Interviewer: What is the target?

Designer: RsfS, a ribosomal silencing factor from Actinomycetota. Its site spans strands bearing a tryptophan and valines, aromatic and acidic loops, and a hydrophobic helical patch.

Interviewer: The target sequence is MSARLPGYTPEARDERTRRELNPLEQARETAALCQEKLATDVTILDMQGVCDFTDYFVIASGRNTRQTKAVYDEVAQVLKKDHALLPRSTAGVREGDWIVADFLDVVLHLFTPETRSFYRLEELWDDVPSVEVAAV

Our starting baseline, a 64-residue minibinder, is MKEEEKEKISEAEKFFLRMLIGRLIRQIKKVIKKIEKGENSEEENEAIKRIPKLLKKILKMLQQ

Predicted structure:
Amino acid sequence: MSARLPGYTPEARDERTRRELNPLEQARETAALCQEKLATDVTILDMQGVCDFTDYFVIASGRNTRQTKAVYDEVAQVLKKDHALLPRSTAGVREGDWIVADFLDVVLHLFTPETRSFYRLEELWDDVPSVEVAAV
Amino acid sequence: MKEEEKEKISEAEKFFLRMLIGRLIRQIKKVIKKIEKGENSEEENEAIKRIPKLLKKILKMLQQ
Repeated sequence: MSARLPGYTPEARDERTRRELNPLEQARETAALCQEKLATDVTILDMQGVCDFTDYFVIASGRNTRQTKAVYDEVAQVLKKDHALLPRSTAGVREGDWIVADFLDVVLHLFTPETRSFYRLEELWDDVPSVEVAAV
Repeated sequence: MKEEEKEKISEAEKFFLRMLIGRLIRQIKKVIKKIEKGENSEEENEAIKRIPKLLKKILKMLQQ
């Protein structure tokens, strides 16, 4: 229905580009997508006072490597479709025990519970503020 | 921990460390260029203070 060539769809362009996400909005949408795919312990860290290369980390757990991959795929697909946001680079997607996706303004970290407790990124960054994430 | 016993280093860990180190280097270069131009602002002073903070995070990560 809305799949028109040459890809000239006023609504799609208006809605997606009209909603050019600022970094905080990106972080919140990324976190919400993680929660929709049943990731747990979803946390947003505000990195602005510590570094100038990214504004937010989003950290979440999948129950296992299959779920971390599924969460990543959903986040990447939705951000691409809805906002034309692509990661500059990713690592760990094949293994799934720790996936890192660098979206520039936001870095997404997906862990299994075991790797999350092993690497303890939140403890490393315990001096930065967190952003409230809606309870699920 | 011996190197052979640590044969499965996560690709994500290597990537994240490289990203942090690369970004730290760029931040240092940016500060150096501003100092060479004689710029002396509050924003530059805050940027200089962030460098040791990020370096400490990288060092802590490497110690785990």

How do they meet?

Designer: The binder's second and third helices lie across the site. Every structure and binding verdict here is computed, not measured.

Interviewer: Weaker or stronger: the binder with p.Leu54Ser?

Designer: Stronger, by prediction, so it becomes the baseline. In helix three, leucine packs against target Phe53 and Trp125, while serine keeps only Phe53. The contacts leave the gain unexplained.

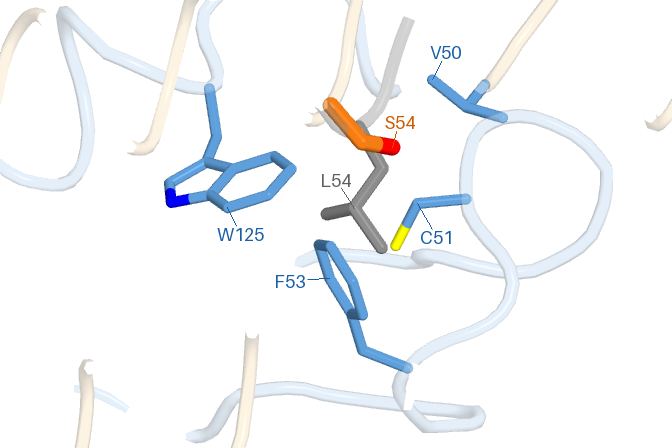
The p.Leu54Ser site near target Phe53 and Trp125, with old side chains gray, new ones orange and target residues blue. The close-ups each come from a single predicted structure, whose polar contacts are dashed; the discussion ignores those that don't recur across predictions.

Interviewer: Might p.Glu11Tyr/p.Glu13Tyr/p.Arg50Glu/p.Ser54Val bind more poorly?

Designer: Yes, far poorer binding is expected, with no reliable placement. Baseline Glu13 hydrogen-bonds to target Tyr119, and Arg50 pairs with target Asp52. Reversing that charge may cause repulsion, though no mutation is isolated.

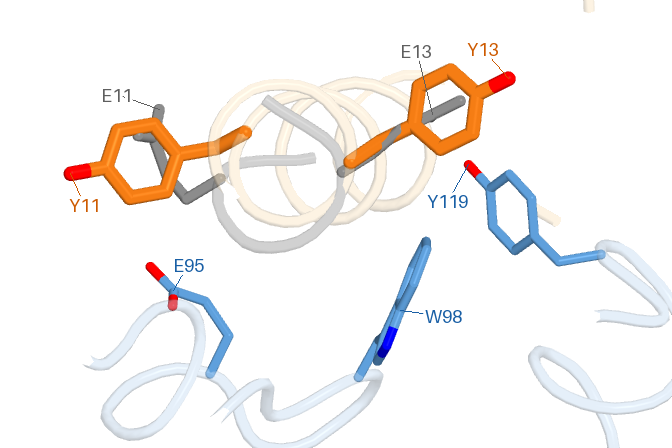
The p.Glu11Tyr/p.Glu13Tyr sites with target Glu95, Trp98 and Tyr119.

Interviewer: How does p.Phe16Tyr/p.Met61Val fare against the baseline?

Designer: Far worse in prediction, and its position is uncertain. Binder Phe16 nestles among target Phe57, Trp98, His109 and Leu121, where a hydroxyl could be costly to bury. Valine may also fall short of target Leu124, which Met61 reaches.

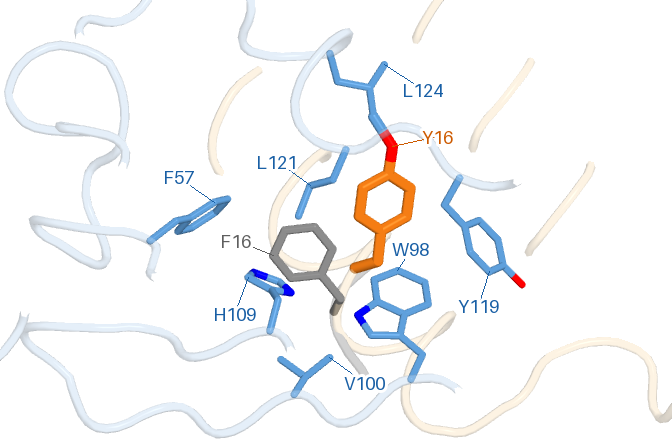
The p.Phe16Tyr site among target Phe57, Trp98, His109 and Leu121.

Interviewer: Is p.Leu24Ala/p.Arg50Glu an upgrade?

Designer: No, a large predicted downgrade, lacking a dependable pose. Binder Leu24 only grazes target Phe53, but may support the fold. Glutamate again replaces the arginine paired with target Asp52, so repulsion is plausible.

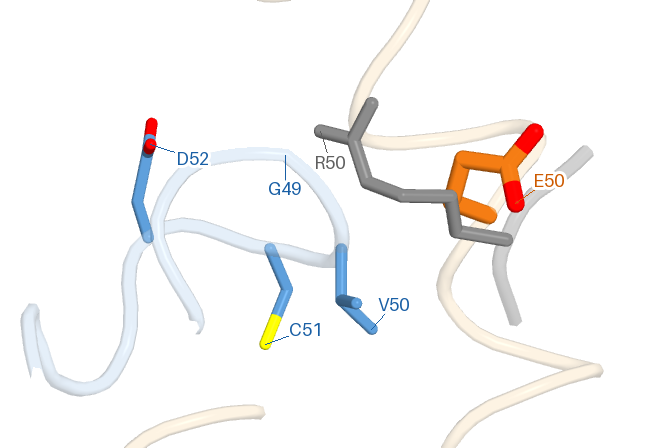
The p.Arg50Glu site beside target Val50 and Asp52.

Interviewer: Weaker or stronger with p.Leu20Ala/p.Leu24Ala/p.Arg50Gln/p.Ser54Ala?

Designer: Predicted much weaker, with no trustworthy arrangement. Alanine removes most of the Leu20 side chain that covers target Phe53 and Trp125, and glutamine cannot form Arg50's salt bridge. Either could matter.

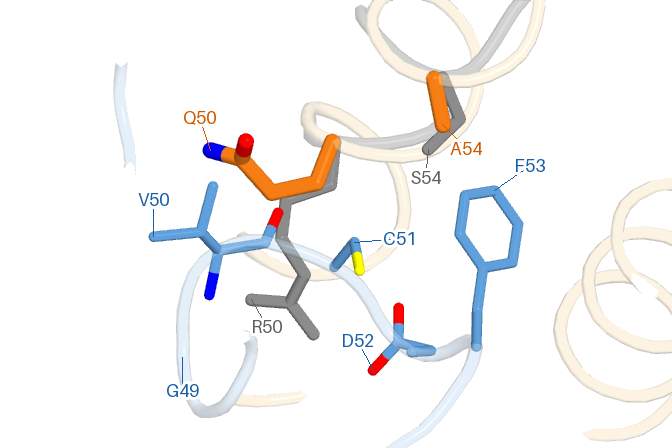
The p.Arg50Gln/p.Ser54Ala sites, overlaid on the earlier pose, near target Asp52 and Phe53.

Interviewer: Might p.Ser10Pro/p.Phe15Leu weaken binding?

Designer: No, it should bind better, and both carry forward. Leucine, in helix two, keeps target Ser89 and Ala91 and trades Val100 and Asp102 for Thr90. Binder Ala12 now reaches target Val100, suggesting a closer fit. Proline barely brushes the target but may stiffen its own loop.

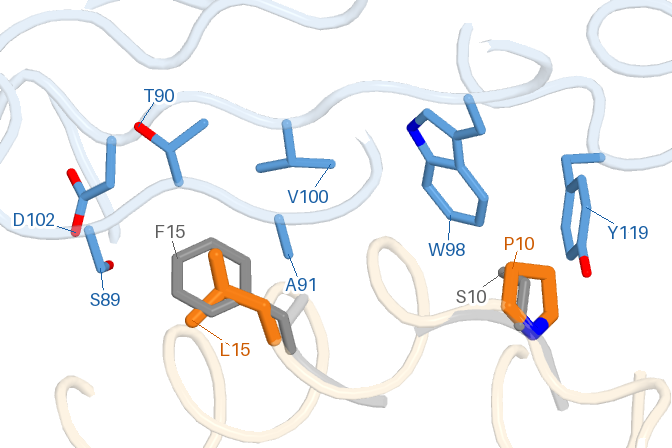
The p.Ser10Pro/p.Phe15Leu sites with target Ser89, Thr90, Ala91 and Tyr119.

Interviewer: How does p.Leu24Met compare?

Designer: It is predicted to fare far worse. Leucine's slight touch on target Phe53 disappears, as do the salt bridges from binder Arg23 to target Asp102 and binder Arg50 to target Asp52. Leucine may help hold the helices in position.

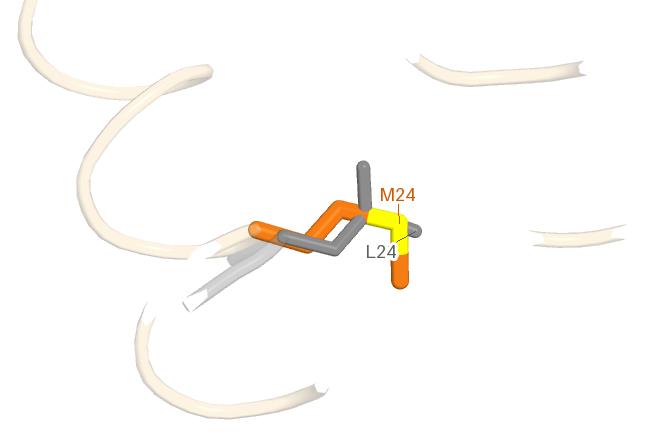
The p.Leu24Met site, with the old binder overlaid on the new pose and no target residue near enough to draw.

Interviewer: Is p.Glu11Asn/p.Met19Gln/p.Leu20Phe/p.Arg50Lys an upgrade?

Designer: No, a steep computed downgrade, without a credible pose. Polar glutamine replaces the Met19 lying against target Asp102 and Val107, while phenylalanine might crowd target Phe53 and Trp125. The blame cannot be divided.

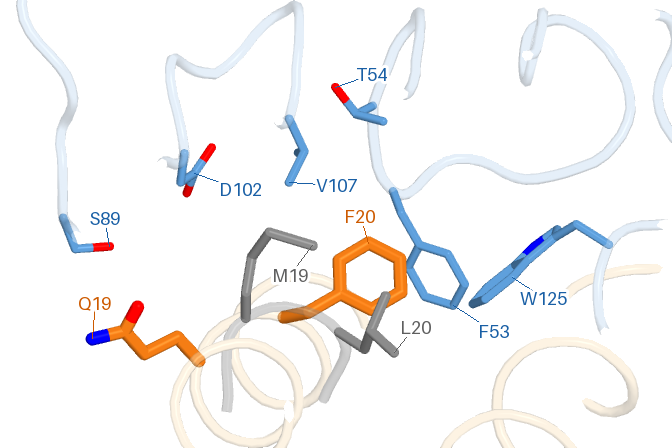
The p.Met19Gln/p.Leu20Phe sites, overlaid on the earlier pose, near target Phe53, Val107 and Trp125.

Interviewer: Weaker or stronger with p.Glu13Leu/p.Arg23Gln/p.Met61Leu?

Designer: Stronger in the model, giving a new baseline. Gln23 gives up arginine's salt bridge to target Asp102 but hydrogen-bonds to the backbone of target Asp52, whose side chain now pairs with binder Arg26 instead of Arg50. Leu13 keeps target Trp98 but loses Tyr119, and Leu61 keeps target Leu124. The rearranged polar contacts may explain the gain.

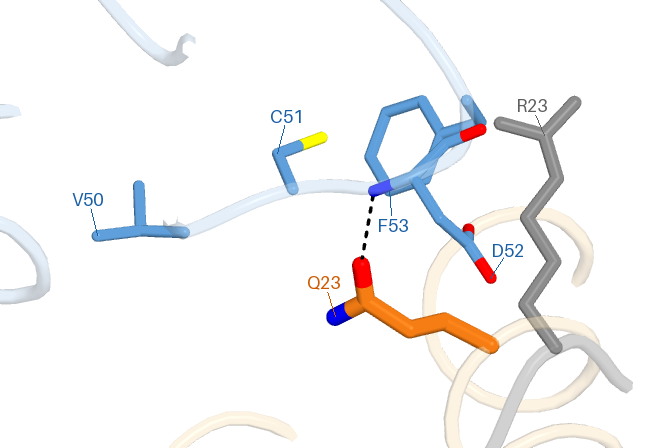
The p.Arg23Gln site near target Asp52 and Phe53, with the old binder overlaid on the new pose.

Interviewer: Might p.Gln23Ile bind more poorly?

Designer: Yes, much poorer binding is expected. Isoleucine touches target Cys51 and Phe53 but cannot make glutamine's backbone hydrogen bond, and binder Leu20 loses target Phe53. This position appears to need a hydrogen-bond donor.

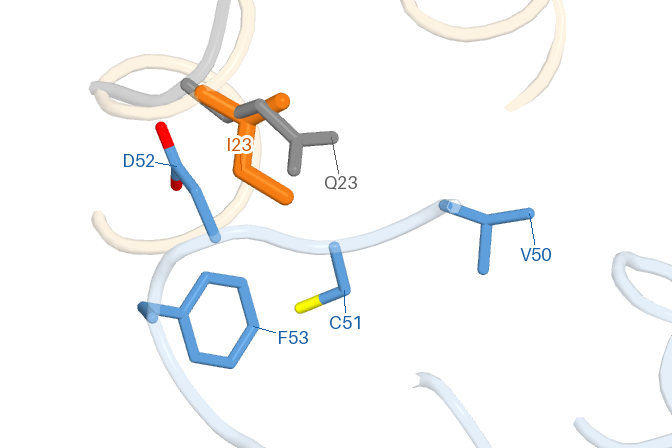
The p.Gln23Ile site beside target Cys51, Asp52 and Phe53.

Interviewer: How does p.Ala12Gly fare?

Designer: About equally in prediction, so the baseline stays. Alanine's packing against target Trp98 and Val100 gives way to a backbone-to-backbone hydrogen bond with Trp98, and binder Pro10 and Leu13 settle against target Tyr119. Gains and losses seem to cancel.

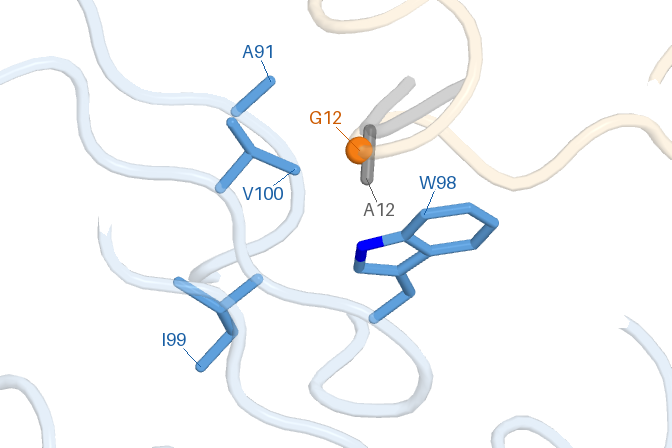
The p.Ala12Gly site beside target Trp98 and Val100.

Interviewer: Is p.Glu11Ile/p.Leu15Gln/p.Phe16Ile/p.Arg50Tyr an upgrade?

Designer: No, a predicted downgrade. Of Phe16's broad pocket, isoleucine retains only target Trp98, and of Leu15's strand contacts, glutamine retains only target Ala91. Hydrogen bonds to target Glu95 and Gly49 also go. Reduced packing is a likely contributor.

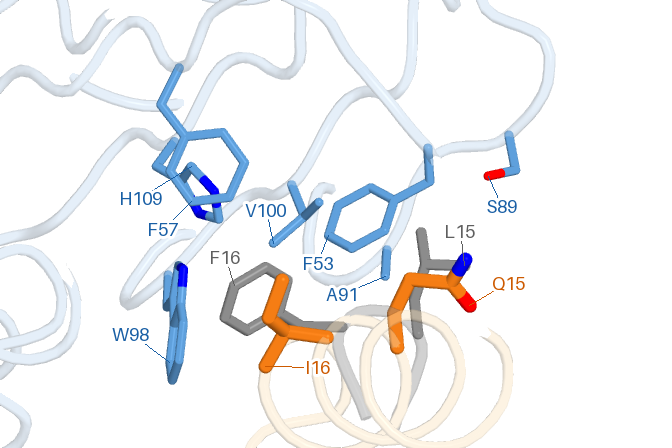
The p.Leu15Gln/p.Phe16Ile sites with target Phe57, Ala91, Trp98 and His109.

Interviewer: Weaker or stronger with p.Gln23Arg/p.Arg26Leu?

Designer: Far weaker, as modelled. Arg23 still hydrogen-bonds to the target backbone, but Leu26 loses the salt bridge to target Asp52 and finds no lasting contact. Earlier baselines tolerate Arg23, so I suspect the missing charge pair.

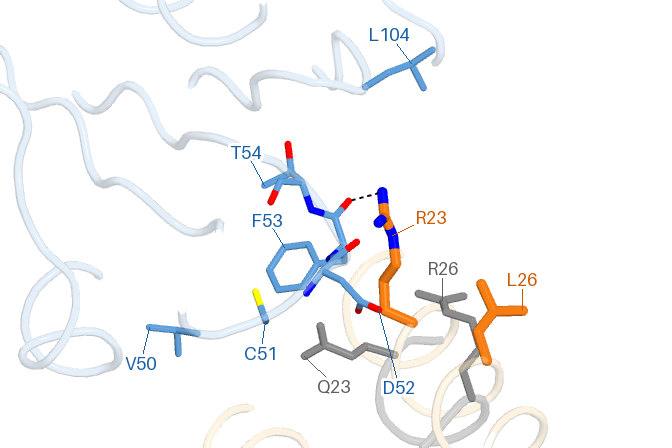
The p.Gln23Arg/p.Arg26Leu sites near target Asp52 and Phe53.

Interviewer: Might p.Glu4Phe/p.Ala12Gly/p.Lys57Arg/p.Gln64Pro bind more poorly?

Designer: No, it should bind better, and it becomes the baseline. Arg57 keeps lysine's packing on target Leu124 and Trp125, adding a hydrogen bond to Leu124's backbone and a salt bridge to target Asp127. Pro64 still rests on target Phe118 and Tyr119, minus glutamine's hydrogen bond, while Phe4 makes no steady contact. Gly12 again bonds to target Trp98, but it is neutral alone, so the others probably contribute.

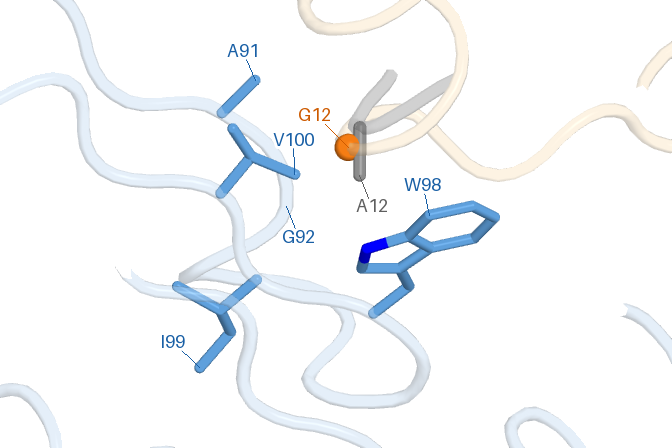
The p.Ala12Gly site with target Ala91, Trp98 and Val100.

Interviewer: How does p.Gly12Met/p.Leu15Met/p.Arg57Ile compare?

Designer: It is expected to fare far worse. Met12 touches target Ala91 and Trp98 but loses the backbone bond, perhaps wedging the helix away. Met15 keeps leucine's contacts. Ile57 loses arginine's polar links, and new salt bridges elsewhere apparently fail to compensate.

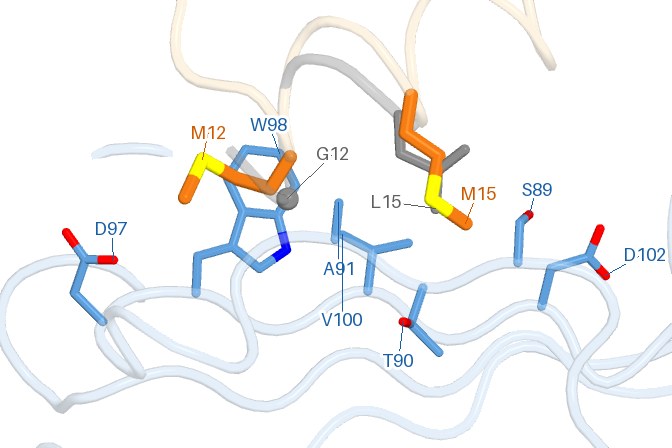
The p.Gly12Met/p.Leu15Met sites with target Ala91, Trp98 and Val100.

Interviewer: Is p.Pro10Val/p.Leu15Phe/p.Leu20Met an upgrade?

Designer: No, a downgrade in prediction. Val10 merely skims target Trp98 and Tyr119, where proline packs. Phe15 trades target Thr90 for Asp102, Met20 loses target Phe53, and Gly12's backbone bond disappears. Together, these suggest a looser fit.

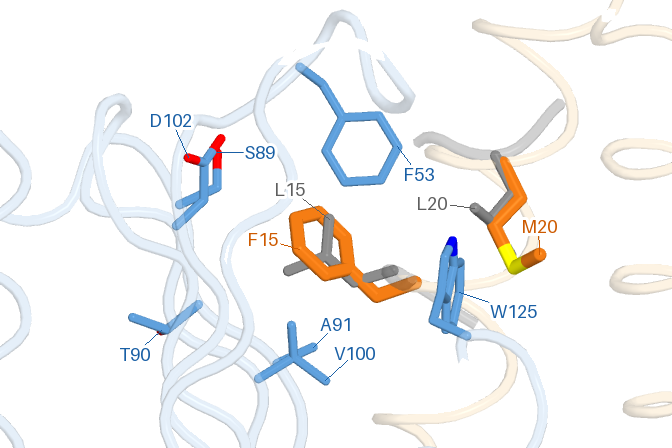
The p.Leu15Phe/p.Leu20Met sites with target Phe53, Thr90, Asp102 and Trp125.

Interviewer: Weaker or stronger with p.Leu13Val/p.Arg50Met?

Designer: Predicted weaker. Valine keeps target Trp98 and Tyr119, but binder Pro10 and Gly12 lose their hold on Trp98. Methionine cannot replace arginine's hydrogen bond to the backbone of target Gly49. Either mutation could be responsible.

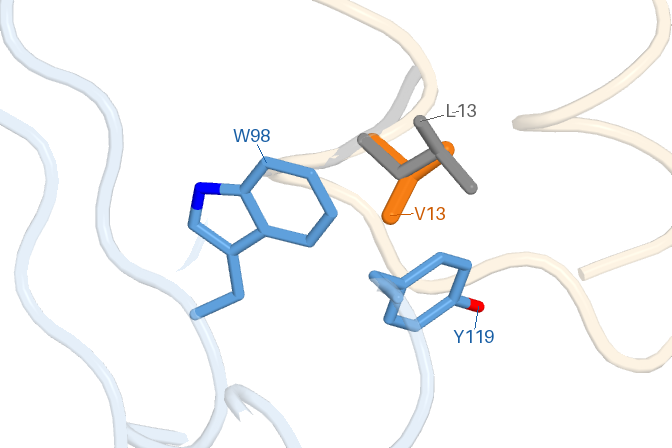
The p.Leu13Val site beside target Trp98 and Tyr119.

Interviewer: Which candidate is best overall?

Designer: The one adding p.Glu4Phe/p.Ala12Gly/p.Lys57Arg/p.Gln64Pro to the earlier gains. It is predicted to bind far better than the start, with a confidently modelled interface.

Its sequence is MKEFEKEKIPEGLKLFLRMLIGQLIRQIKKVIKKIEKGENSEEENEAIKRIPKSLKRILKLLQP

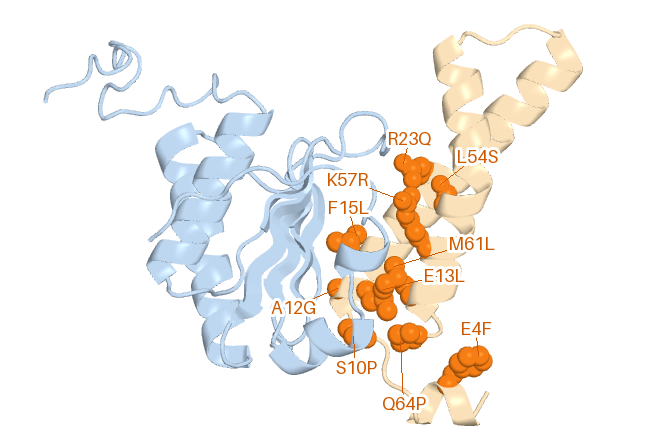
The final complex, with the target pale blue, the binder pale orange and side chains differing from the start as orange spheres.

Interviewer: What does this target want from a binder?

Designer: The predictions favor a hydrophobic center: binder Phe16 in the pocket around target Trp98, Leu15 on the strands, and Met19 and Leu20 against target Phe53. A tiny residue at 12 seems to let Pro10 and Leu13 approach target Trp98 and Tyr119, while Leu61 covers target Leu124.

Around that center, they favor hydrogen-bond donors at binder positions 23 and 50 for the target backbone, and arginines at 26 and 57 facing target Asp52 and Asp127. They also favor Ser54 over leucine and keeping Leu24, though neither makes much contact.

They argue most directly against isoleucine at 23 and methionine at 24. Bulk at 12, replacing Phe16 or Leu20, glutamate at 50 and losing the charge at 26 or 57 also look unfavorable, but that evidence comes only from combined mutations.